The target is the addiction module toxin RelE, from unclassified Candidatus Melainabacteria.

Target sequence: MNWQIIDYKFKKEIDNLPVQCKKKYAVFKYISEHSGLKGIGGYPGFKLEQLKGNLKGVYSVRLNIAYRVLFIVNEEKKLIEIYEVSKHEYNQ

Starting nanobody, numbered sequentially along the chain: EVQLVESGGGLVQPGGSLRLSCAASGVTDDIDNVGWFRQAPGKGREFVATHIRTISVSRTNYADSVKGRFTISRDNAGNSVYLQMNSLRAEDTAVYYCLFGILRSSSGRRIYDYWGQGTQVTVSS

Predicted complex (target, then binder):
Amino acid sequence: MNWQIIDYKFKKEIDNLPVQCKKKYAVFKYISEHSGLKGIGGYPGFKLEQLKGNLKGVYSVRLNIAYRVLFIVNEEKKLIEIYEVSKHEYNQ
Amino acid sequence: EVQLVESGGGLVQPGGSLRLSCAASGVTDDIDNVGWFRQAPGKGREFVATHIRTISVSRTNYADSVKGRFTISRDNAGNSVYLQMNSLRAEDTAVYYCLFGILRSSSGRRIYDYWGQGTQVTVSS
Repeated sequence: MNWQIIDYKFKKEIDNLPVQCKKKYAVFKYISEHSGLKGIGGYPGFKLEQLKGNLKGVYSVRLNIAYRVLFIVNEEKKLIEIYEVSKHEYNQ
Repeated sequence: EVQLVESGGGLVQPGGSLRLSCAASGVTDDIDNVGWFRQAPGKGREFVATHIRTISVSRTNYADSVKGRFTISRDNAGNSVYLQMNSLRAEDTAVYYCLFGILRSSSGRRIYDYWGQGTQVTVSS
């Protein structure tokens, strides 16, 4: 069964990513759609993390050293909702 | 300009209750993450409670140390957040801060720079 990715609020930010980050986001989206969180966790290059504190339940992947995608998972409905697409501000 | 004002702190005996309020003004963007942190003397800021409300989820999280005793809530307009604190203990003594996470549509980034001045809670016999 496929997962649905909700990223429409971030279309502009995704389109403006550096070319290699856009390619990695496309891979992230493909894996997420087919295998959900479990699939993403099987790719060490994404460095999947669950955040803590006030962001508990939010997950993070790295597109490169600088760019992060945060997302929320609804397991019951098989939804992954993009929460943030941003450049990490520390050390570029 | 976004401004946050915490209130409702004070001195209370162990086992007592307080209700903290946080009012926001100057907010023009969507707020989908609200929370409370606290800082005891000589310690770093500690997560207390958060509520995340997005398209796909409505989710509340509590620090283990307050679970079952504290309740976060907010009004439907989203400009006020509350923390009901019951069964207070000496360990709950701290300055309490509210936090709003605001999605900045121009950057796709959430901004967590909006903190109030804090409100002191002292639990003492």

Every structure and binding effect described here comes from computation, not experiment.

The first mutant combines S56A, L103E, S105D and S106K, and ranks worse than the starting design, which stays in place. No reliable complex emerges. In the starting model, CDR2's S56 hydrogen-bonds to target E81, and CDR3's L103 rests against target F10. Alanine lacks the hydroxyl and glutamate is a poor partner for an aromatic ring, so either could be costly. The serines at 105 and 106 only graze target E13.

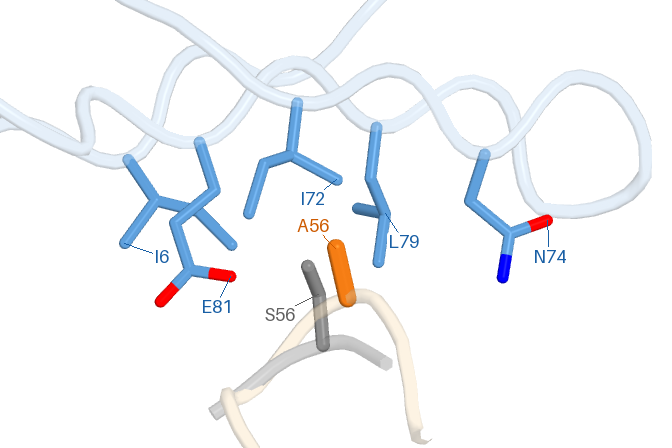
S56A near target I6, I72, N74, L79 and E81, with the old side chain in gray, the new one in orange and target residues in blue. These views use one predicted model apiece and draw its polar contacts as dashes; some don't hold up in repeat predictions, and the text doesn't count them.

Next come D32I, L99R, R109G and I111V, which together rank better and are carried forward. In CDR1, I32 packs against target Y83, which the aspartate hardly reached, while position 99 still just brushes target N54. CDR3 gives up R109's salt bridge to target E89 and seems to slide along by one residue. G109 now makes the backbone hydrogen bonds to target E13 and V85 that G108 made originally, and V111 takes over from R110, packing on target Y83 and bonding through its backbone to E84. The edits share the credit.

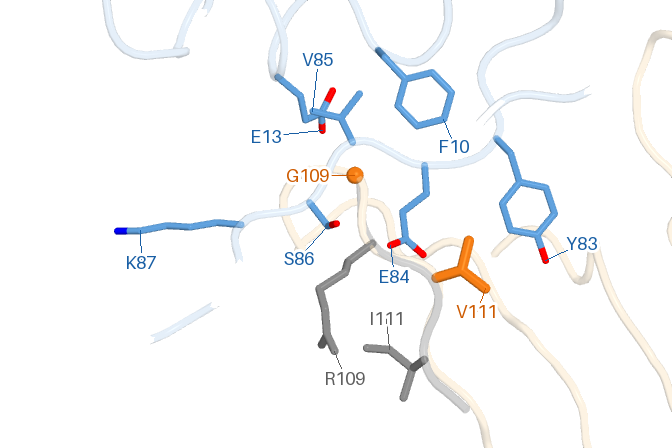
R109G and I111V beside target F10, E13, Y83, E84, V85, S86 and K87.

D30S, N33D, T54N and S56A are predicted to be strongly deleterious as a set, and leave the binding mode uncertain. All alter polar contacts in the best design so far: D30 forms a salt bridge with target K9, N33 hydrogen-bonds to target Y83, and T54 and S56 bond to target E81. Disturbing so much of this network may be the problem.

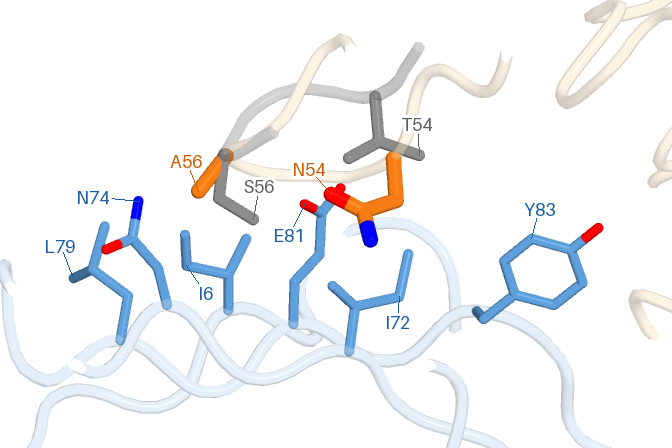
S56A and T54N laid onto the earlier design's pose, with target I6, I72, N74, L79, E81 and Y83.

With T50Q and T54R, both in CDR2, the design ranks much worse. R54 trades threonine's hydrogen bond to target E81 for a salt bridge and also lies against target I72. Q50 still bonds to the backbone of target N54 but no longer packs against that residue. Nearby, binder F47, I55 and S56 lose contacts with target N54, I6 and N74, respectively. The longer side chains may unsettle the loop by more than a salt bridge can repay.

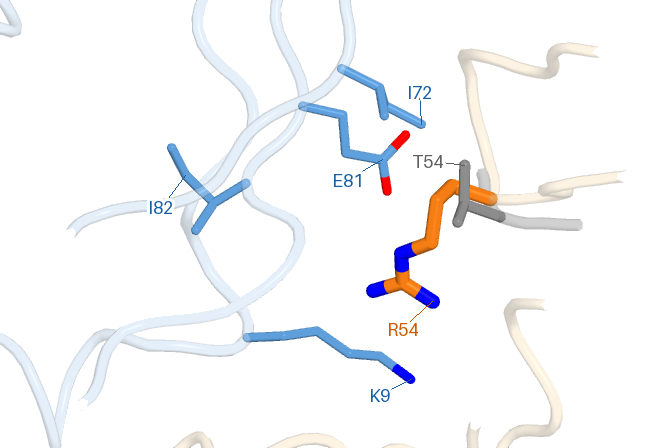
T54R with target K9, I72, E81 and I82.

The CDR3 pair S105E and G109D also ranks far below the best design so far, and the model cannot place it with confidence. S105 has no lasting contact to lose, but G109 holds its backbone against target E13 and V85. An aspartate there would add bulk and a negative charge close to a glutamate, a plausible source of trouble.

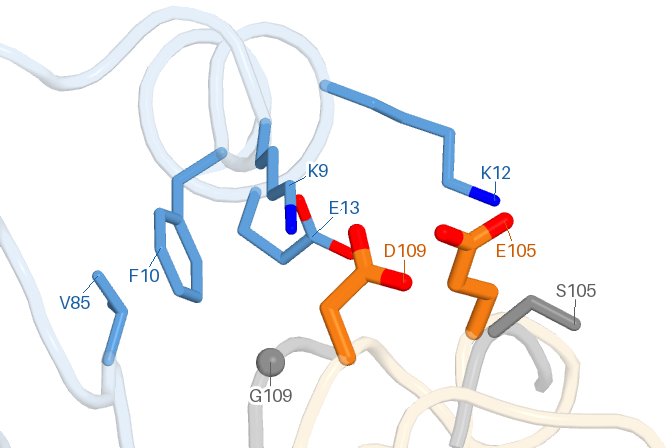
G109D and S105E superimposed on the earlier design's pose, near target K9, F10, K12, E13 and V85.

On its own, R110P is predicted to be highly deleterious, with no dependable pose. R110 hydrogen-bonds to the backbone of target K87 and sits between G109 and V111, which both bind through their main chains. Proline removes the arginine side chain and the backbone NH, and its rigid ring may distort this stretch of CDR3.

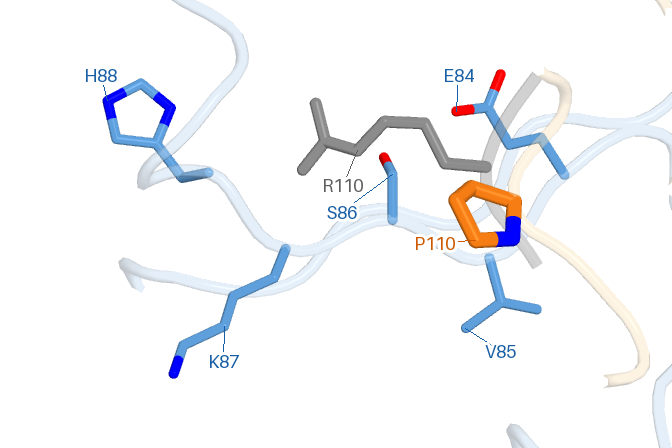
R110P alongside target E84, V85, S86, K87 and H88.

Combining I52K with G109S ranks much worse and yields no convincing complex. CDR2's I52 lies loosely among target N54, L55, V58, I72 and Y83, a largely nonpolar setting that is unlikely to welcome lysine's charge. Serine, meanwhile, adds a side chain where the binder's G109 approaches the target backbone. The two effects cannot be separated.

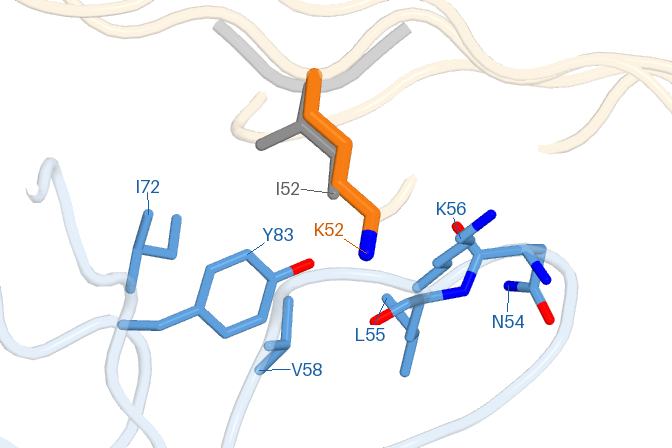
I52K placed on the earlier design's pose, among target N54, L55, K56, V58, I72 and Y83.

A mutant carrying D30L, T50L, I55V and V57I ranks far worse, and its docking is unresolved. The leucines cannot reproduce D30's salt bridge to target K9 or T50's hydrogen bond to the backbone of target N54. The other edits look mild, but they reshape hydrophobic contacts: I55 fits against target I6 and Y8, and V57 against target I72.

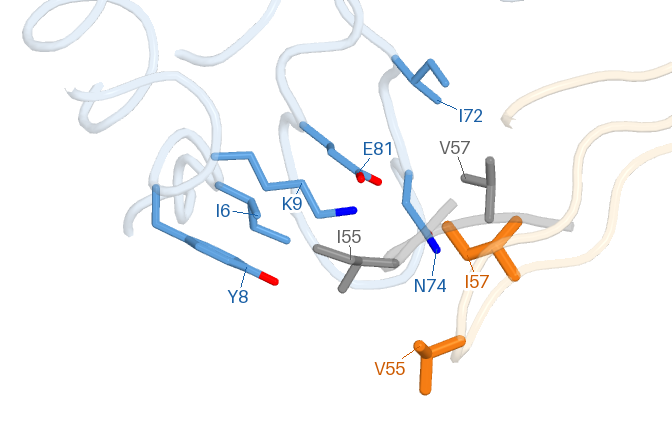
I55V and V57I mapped onto the earlier design's pose, with target I6, Y8, K9, I72, N74 and E81.

I32L and L103I swap one isomer for another, and the pair is predicted to be strongly deleterious. The model no longer settles on a pose. Beforehand, I32 packs on target Y83 and L103 on target F10. Hydrophobicity hardly changes, so shape may be at issue: isoleucine branches closer to the backbone than leucine does.

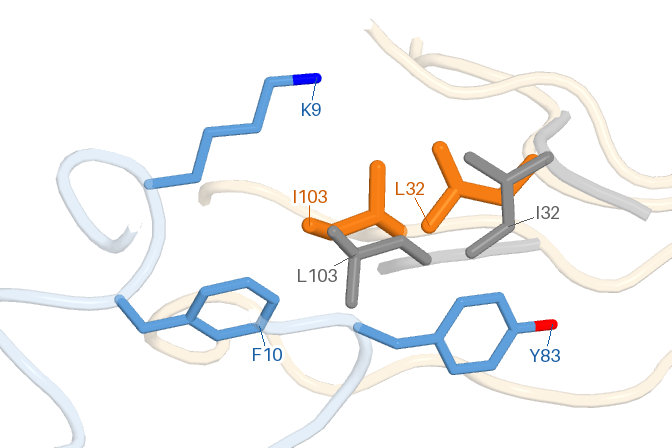
L103I and I32L with target K9, F10 and Y83.

D30N, V57P, R99E and G109L together rank much worse, without a trustworthy pose. Asparagine removes the charge that pairs with target K9, proline constrains CDR2 where it meets target I72, and leucine adds bulk beside target E13 and V85. The charge reversal at 99 affects a residue only marginally in contact with target N54. Any of these could contribute.

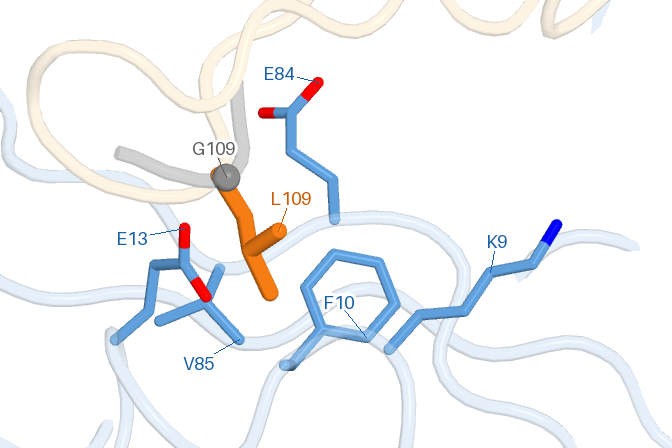
G109L overlaid on the earlier design's pose, near target K9, F10, E13, E84 and V85.

The single edit R99Q is predicted to be beneficial, giving a new best design so far. Arginine only skims target N54, and glutamine has no persistent target contact at all. The changes appear elsewhere in the binder: I52 packs on target L55, I55 adds packing on target E81, and framework N61 gains a hydrogen bond to the backbone of target N54 as T50 loses its own. A smaller, neutral residue may let its neighbors settle, though the contacts offer no direct explanation.

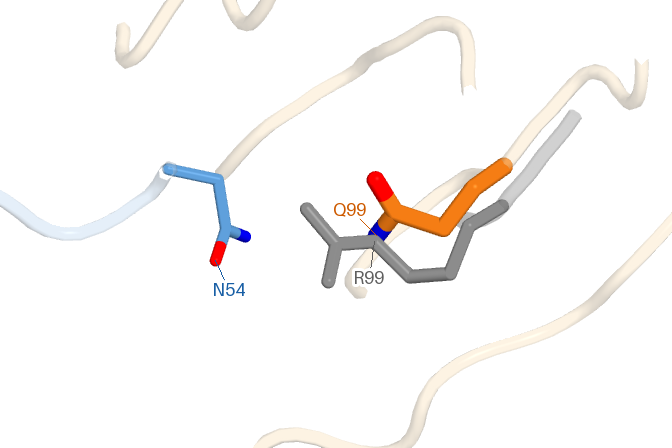
R99Q and target N54.

G109A adds just a methyl group, and it ranks far worse. Alanine keeps the backbone hydrogen bond with target V85 and packs against target F10 and E13, but the backbone bond to E13 disappears. This isolates a preference for glycine that the aspartate, serine and leucine mutants only suggested. In its present arrangement, CDR3 probably needs glycine's small size or backbone freedom here.

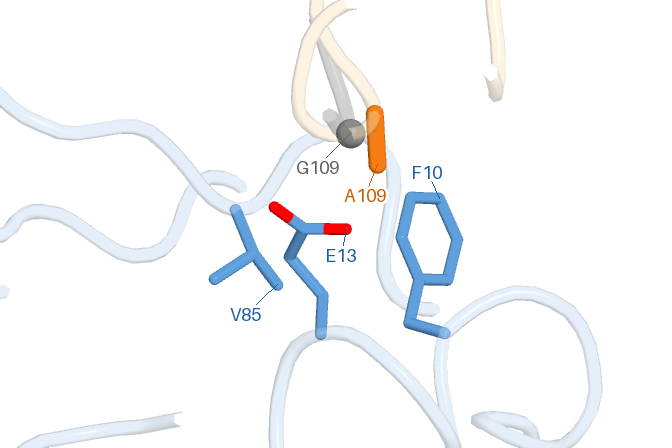
G109A next to target F10, E13 and V85.

I32L returns, now with Y112E, and this mutant ranks better and becomes the best design so far. L32 packs on target Y83 as isoleucine did, and binder T54 regains its packing against the same ring. Position 112 in CDR3 makes no stable target contact either way, so it is unclear which edit helps. Leucine is evidently acceptable at 32, which casts suspicion on L103I in the earlier pair, although the background has since changed.

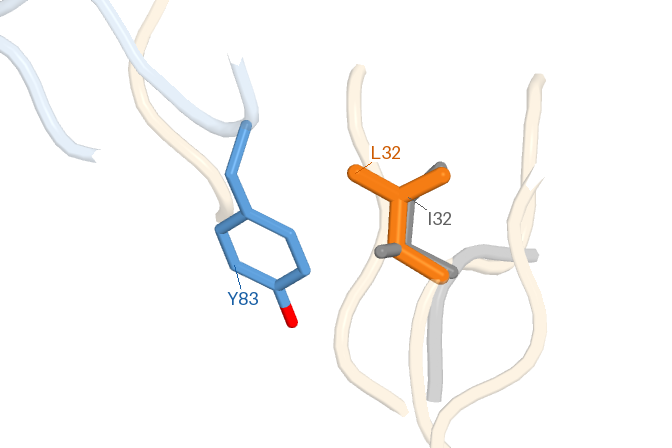
I32L against target Y83.

In CDR2, S56R with R59M is predicted to be markedly deleterious. R56 lies against target I6 and L79 and keeps its backbone bond to E81, but forms no salt bridge with it. Serine's side-chain bond to target E81 and backbone bond to N74 are gone. M59 packs on target G57 and I72 in place of arginine's hydrogen bond to the V73 backbone. The new packing apparently fails to make up for the lost polar contacts.

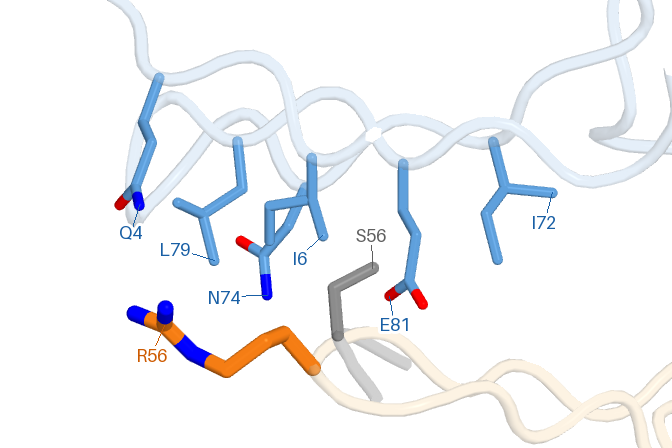
S56R with target Q4, I6, I72, N74, L79 and E81.

Changing only CDR1, N33Y ranks much worse. Asparagine hydrogen-bonds to target Y83, whereas tyrosine packs against Y83 and L55 without that bond. Binder I55 also loses touch with target I6. The site seems to favor a compact polar partner for Y83 over a large ring.

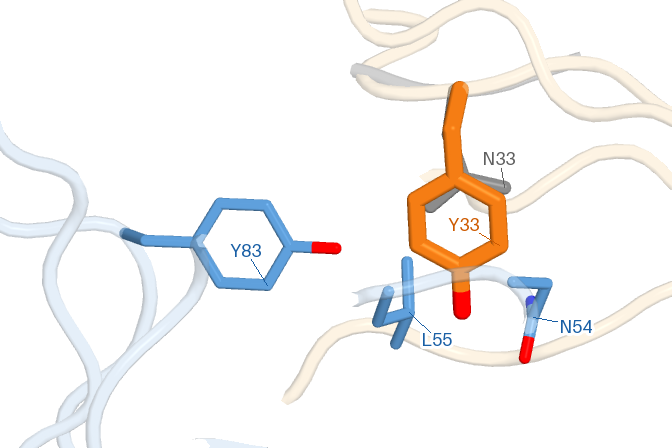
N33Y beside target N54, L55 and Y83.

Another lone edit, I52Y, is predicted to be strongly deleterious. Isoleucine packs on target L55, while tyrosine meets V58 and I72 instead, and binder R59 loses its hydrogen bond to the backbone of target V73. The ring may be too large to fit without displacing the rest of CDR2.

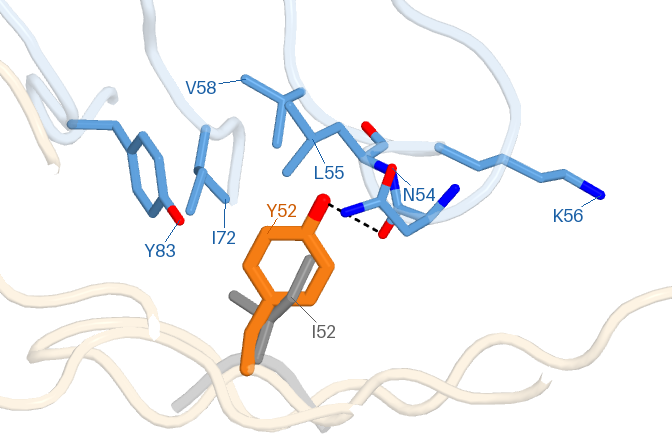
I52Y among target N54, L55, K56, V58, I72 and Y83.

T54H, R59L, R110Q and V111W rank far worse as a group, and no credible pose remains. Histidine and tryptophan put rings where the compact T54 and V111 pack on target Y83, and T54's hydroxyl for bonding to target E81 is removed. Leucine cannot replace R59's side-chain bond to target V73, and glutamine shortens a residue that now rests on target E84 and S86. Crowding and lost hydrogen bonds are both plausible causes.

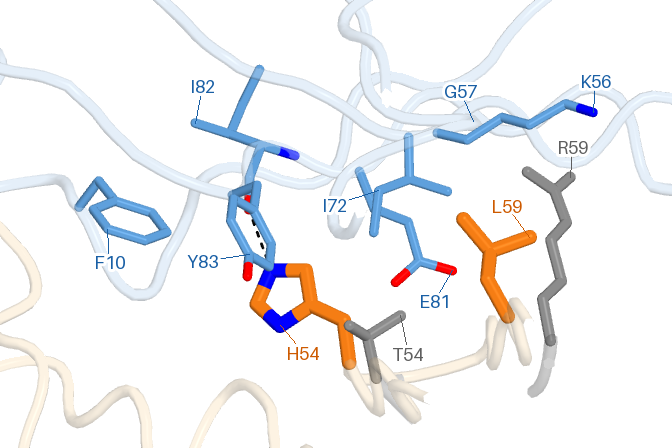
T54H and R59L set onto the earlier design's pose, with target F10, K56, G57, I72, E81, I82 and Y83.

The combination of L32R, N33Y, L103V and G108Y ranks much worse too. R32 makes a salt bridge with target E81, bonds to the backbone of I82 and Y83, and packs on F10 and Y83, but it brings its positive charge near target K9. Y33 again lacks the hydrogen bond to target Y83, and V103 scarcely reaches target F10. Position 108 remains peripheral. Since N33Y is costly alone, the result says little about R32.

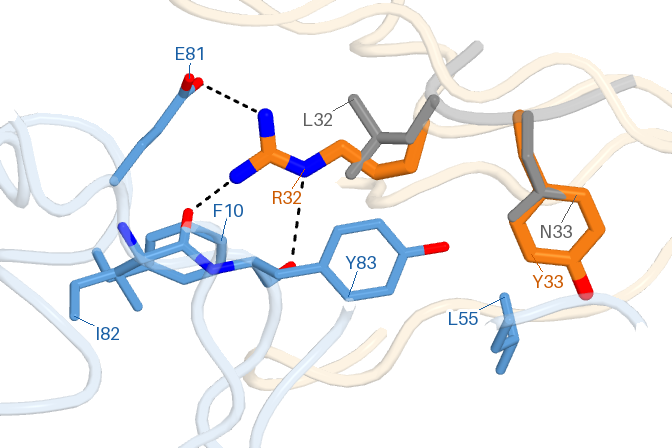
L32R and N33Y with target F10, L55, E81, I82 and Y83.

S56F paired with L103G is predicted to be highly deleterious. F56 packs on target I6, L79 and E81 and retains the backbone bond to E81, but loses the side-chain bond to it and the backbone bond to N74. G103 leaves target F10 without its leucine partner. Binder I55 and R59 also let go of target I6 and V73. Both edits remove contacts, so either may account for the drop.

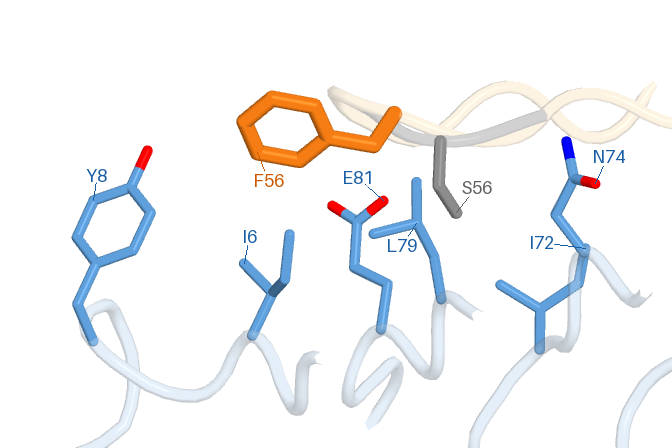
S56F near target I6, Y8, I72, N74, L79 and E81.

The best design overall is the one that added I32L and Y112E. Relative to the start it carries D32L, L99Q, R109G, I111V and Y112E, ranks far better, and has a confidently predicted interface.

Final sequence: EVQLVESGGGLVQPGGSLRLSCAASGVTDDILNVGWFRQAPGKGREFVATHIRTISVSRTNYADSVKGRFTISRDNAGNSVYLQMNSLRAEDTAVYYCQFGILRSSSGGRVEDYWGQGTQVTVSS

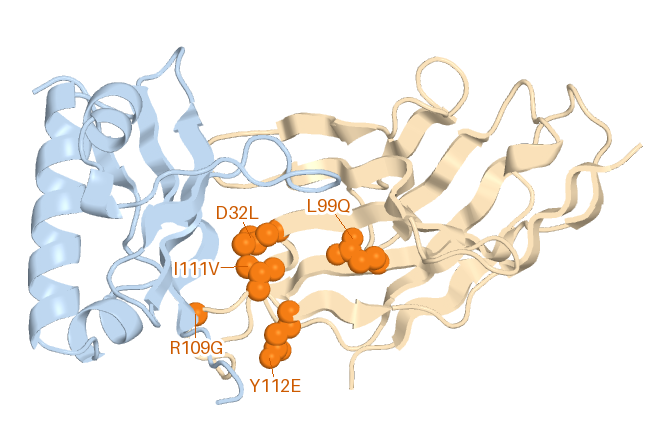
The whole final complex, with the target in pale blue, the binder in pale orange and side chains that differ from the start as orange spheres.

The predictions favor a binder that fits closely along the target strand running from E81 to K87. In CDR2, that means small hydroxyl residues at 54 and 56 to bond with target E81, aliphatic residues at 52, 55 and 57 for target L55, I6, Y8 and I72, and R59 to reach the V73 backbone. Target Y83 is best served by a hydrogen bond from N33 and packing from L32, T54 and V111. D30 pairs with target K9, while binder F37, F47, T50 and N61 gather around the target's G53 to K56 loop. In CDR3, the models favor leucine at 103 against target F10, glycine at 109 for backbone pairing with V85, and glutamine over arginine at 99.

The clearest things to avoid, each shown by a single edit, are tyrosine at 33 or 52, even a methyl group at 109, and proline at 110. Combined edits also argue against bulky residues at 54 and 56 and against replacing R59 or L103. Against this target, the predictions generally reward preserving close backbone and side-chain hydrogen bonds over adding larger side chains, even ones that offer a new salt bridge.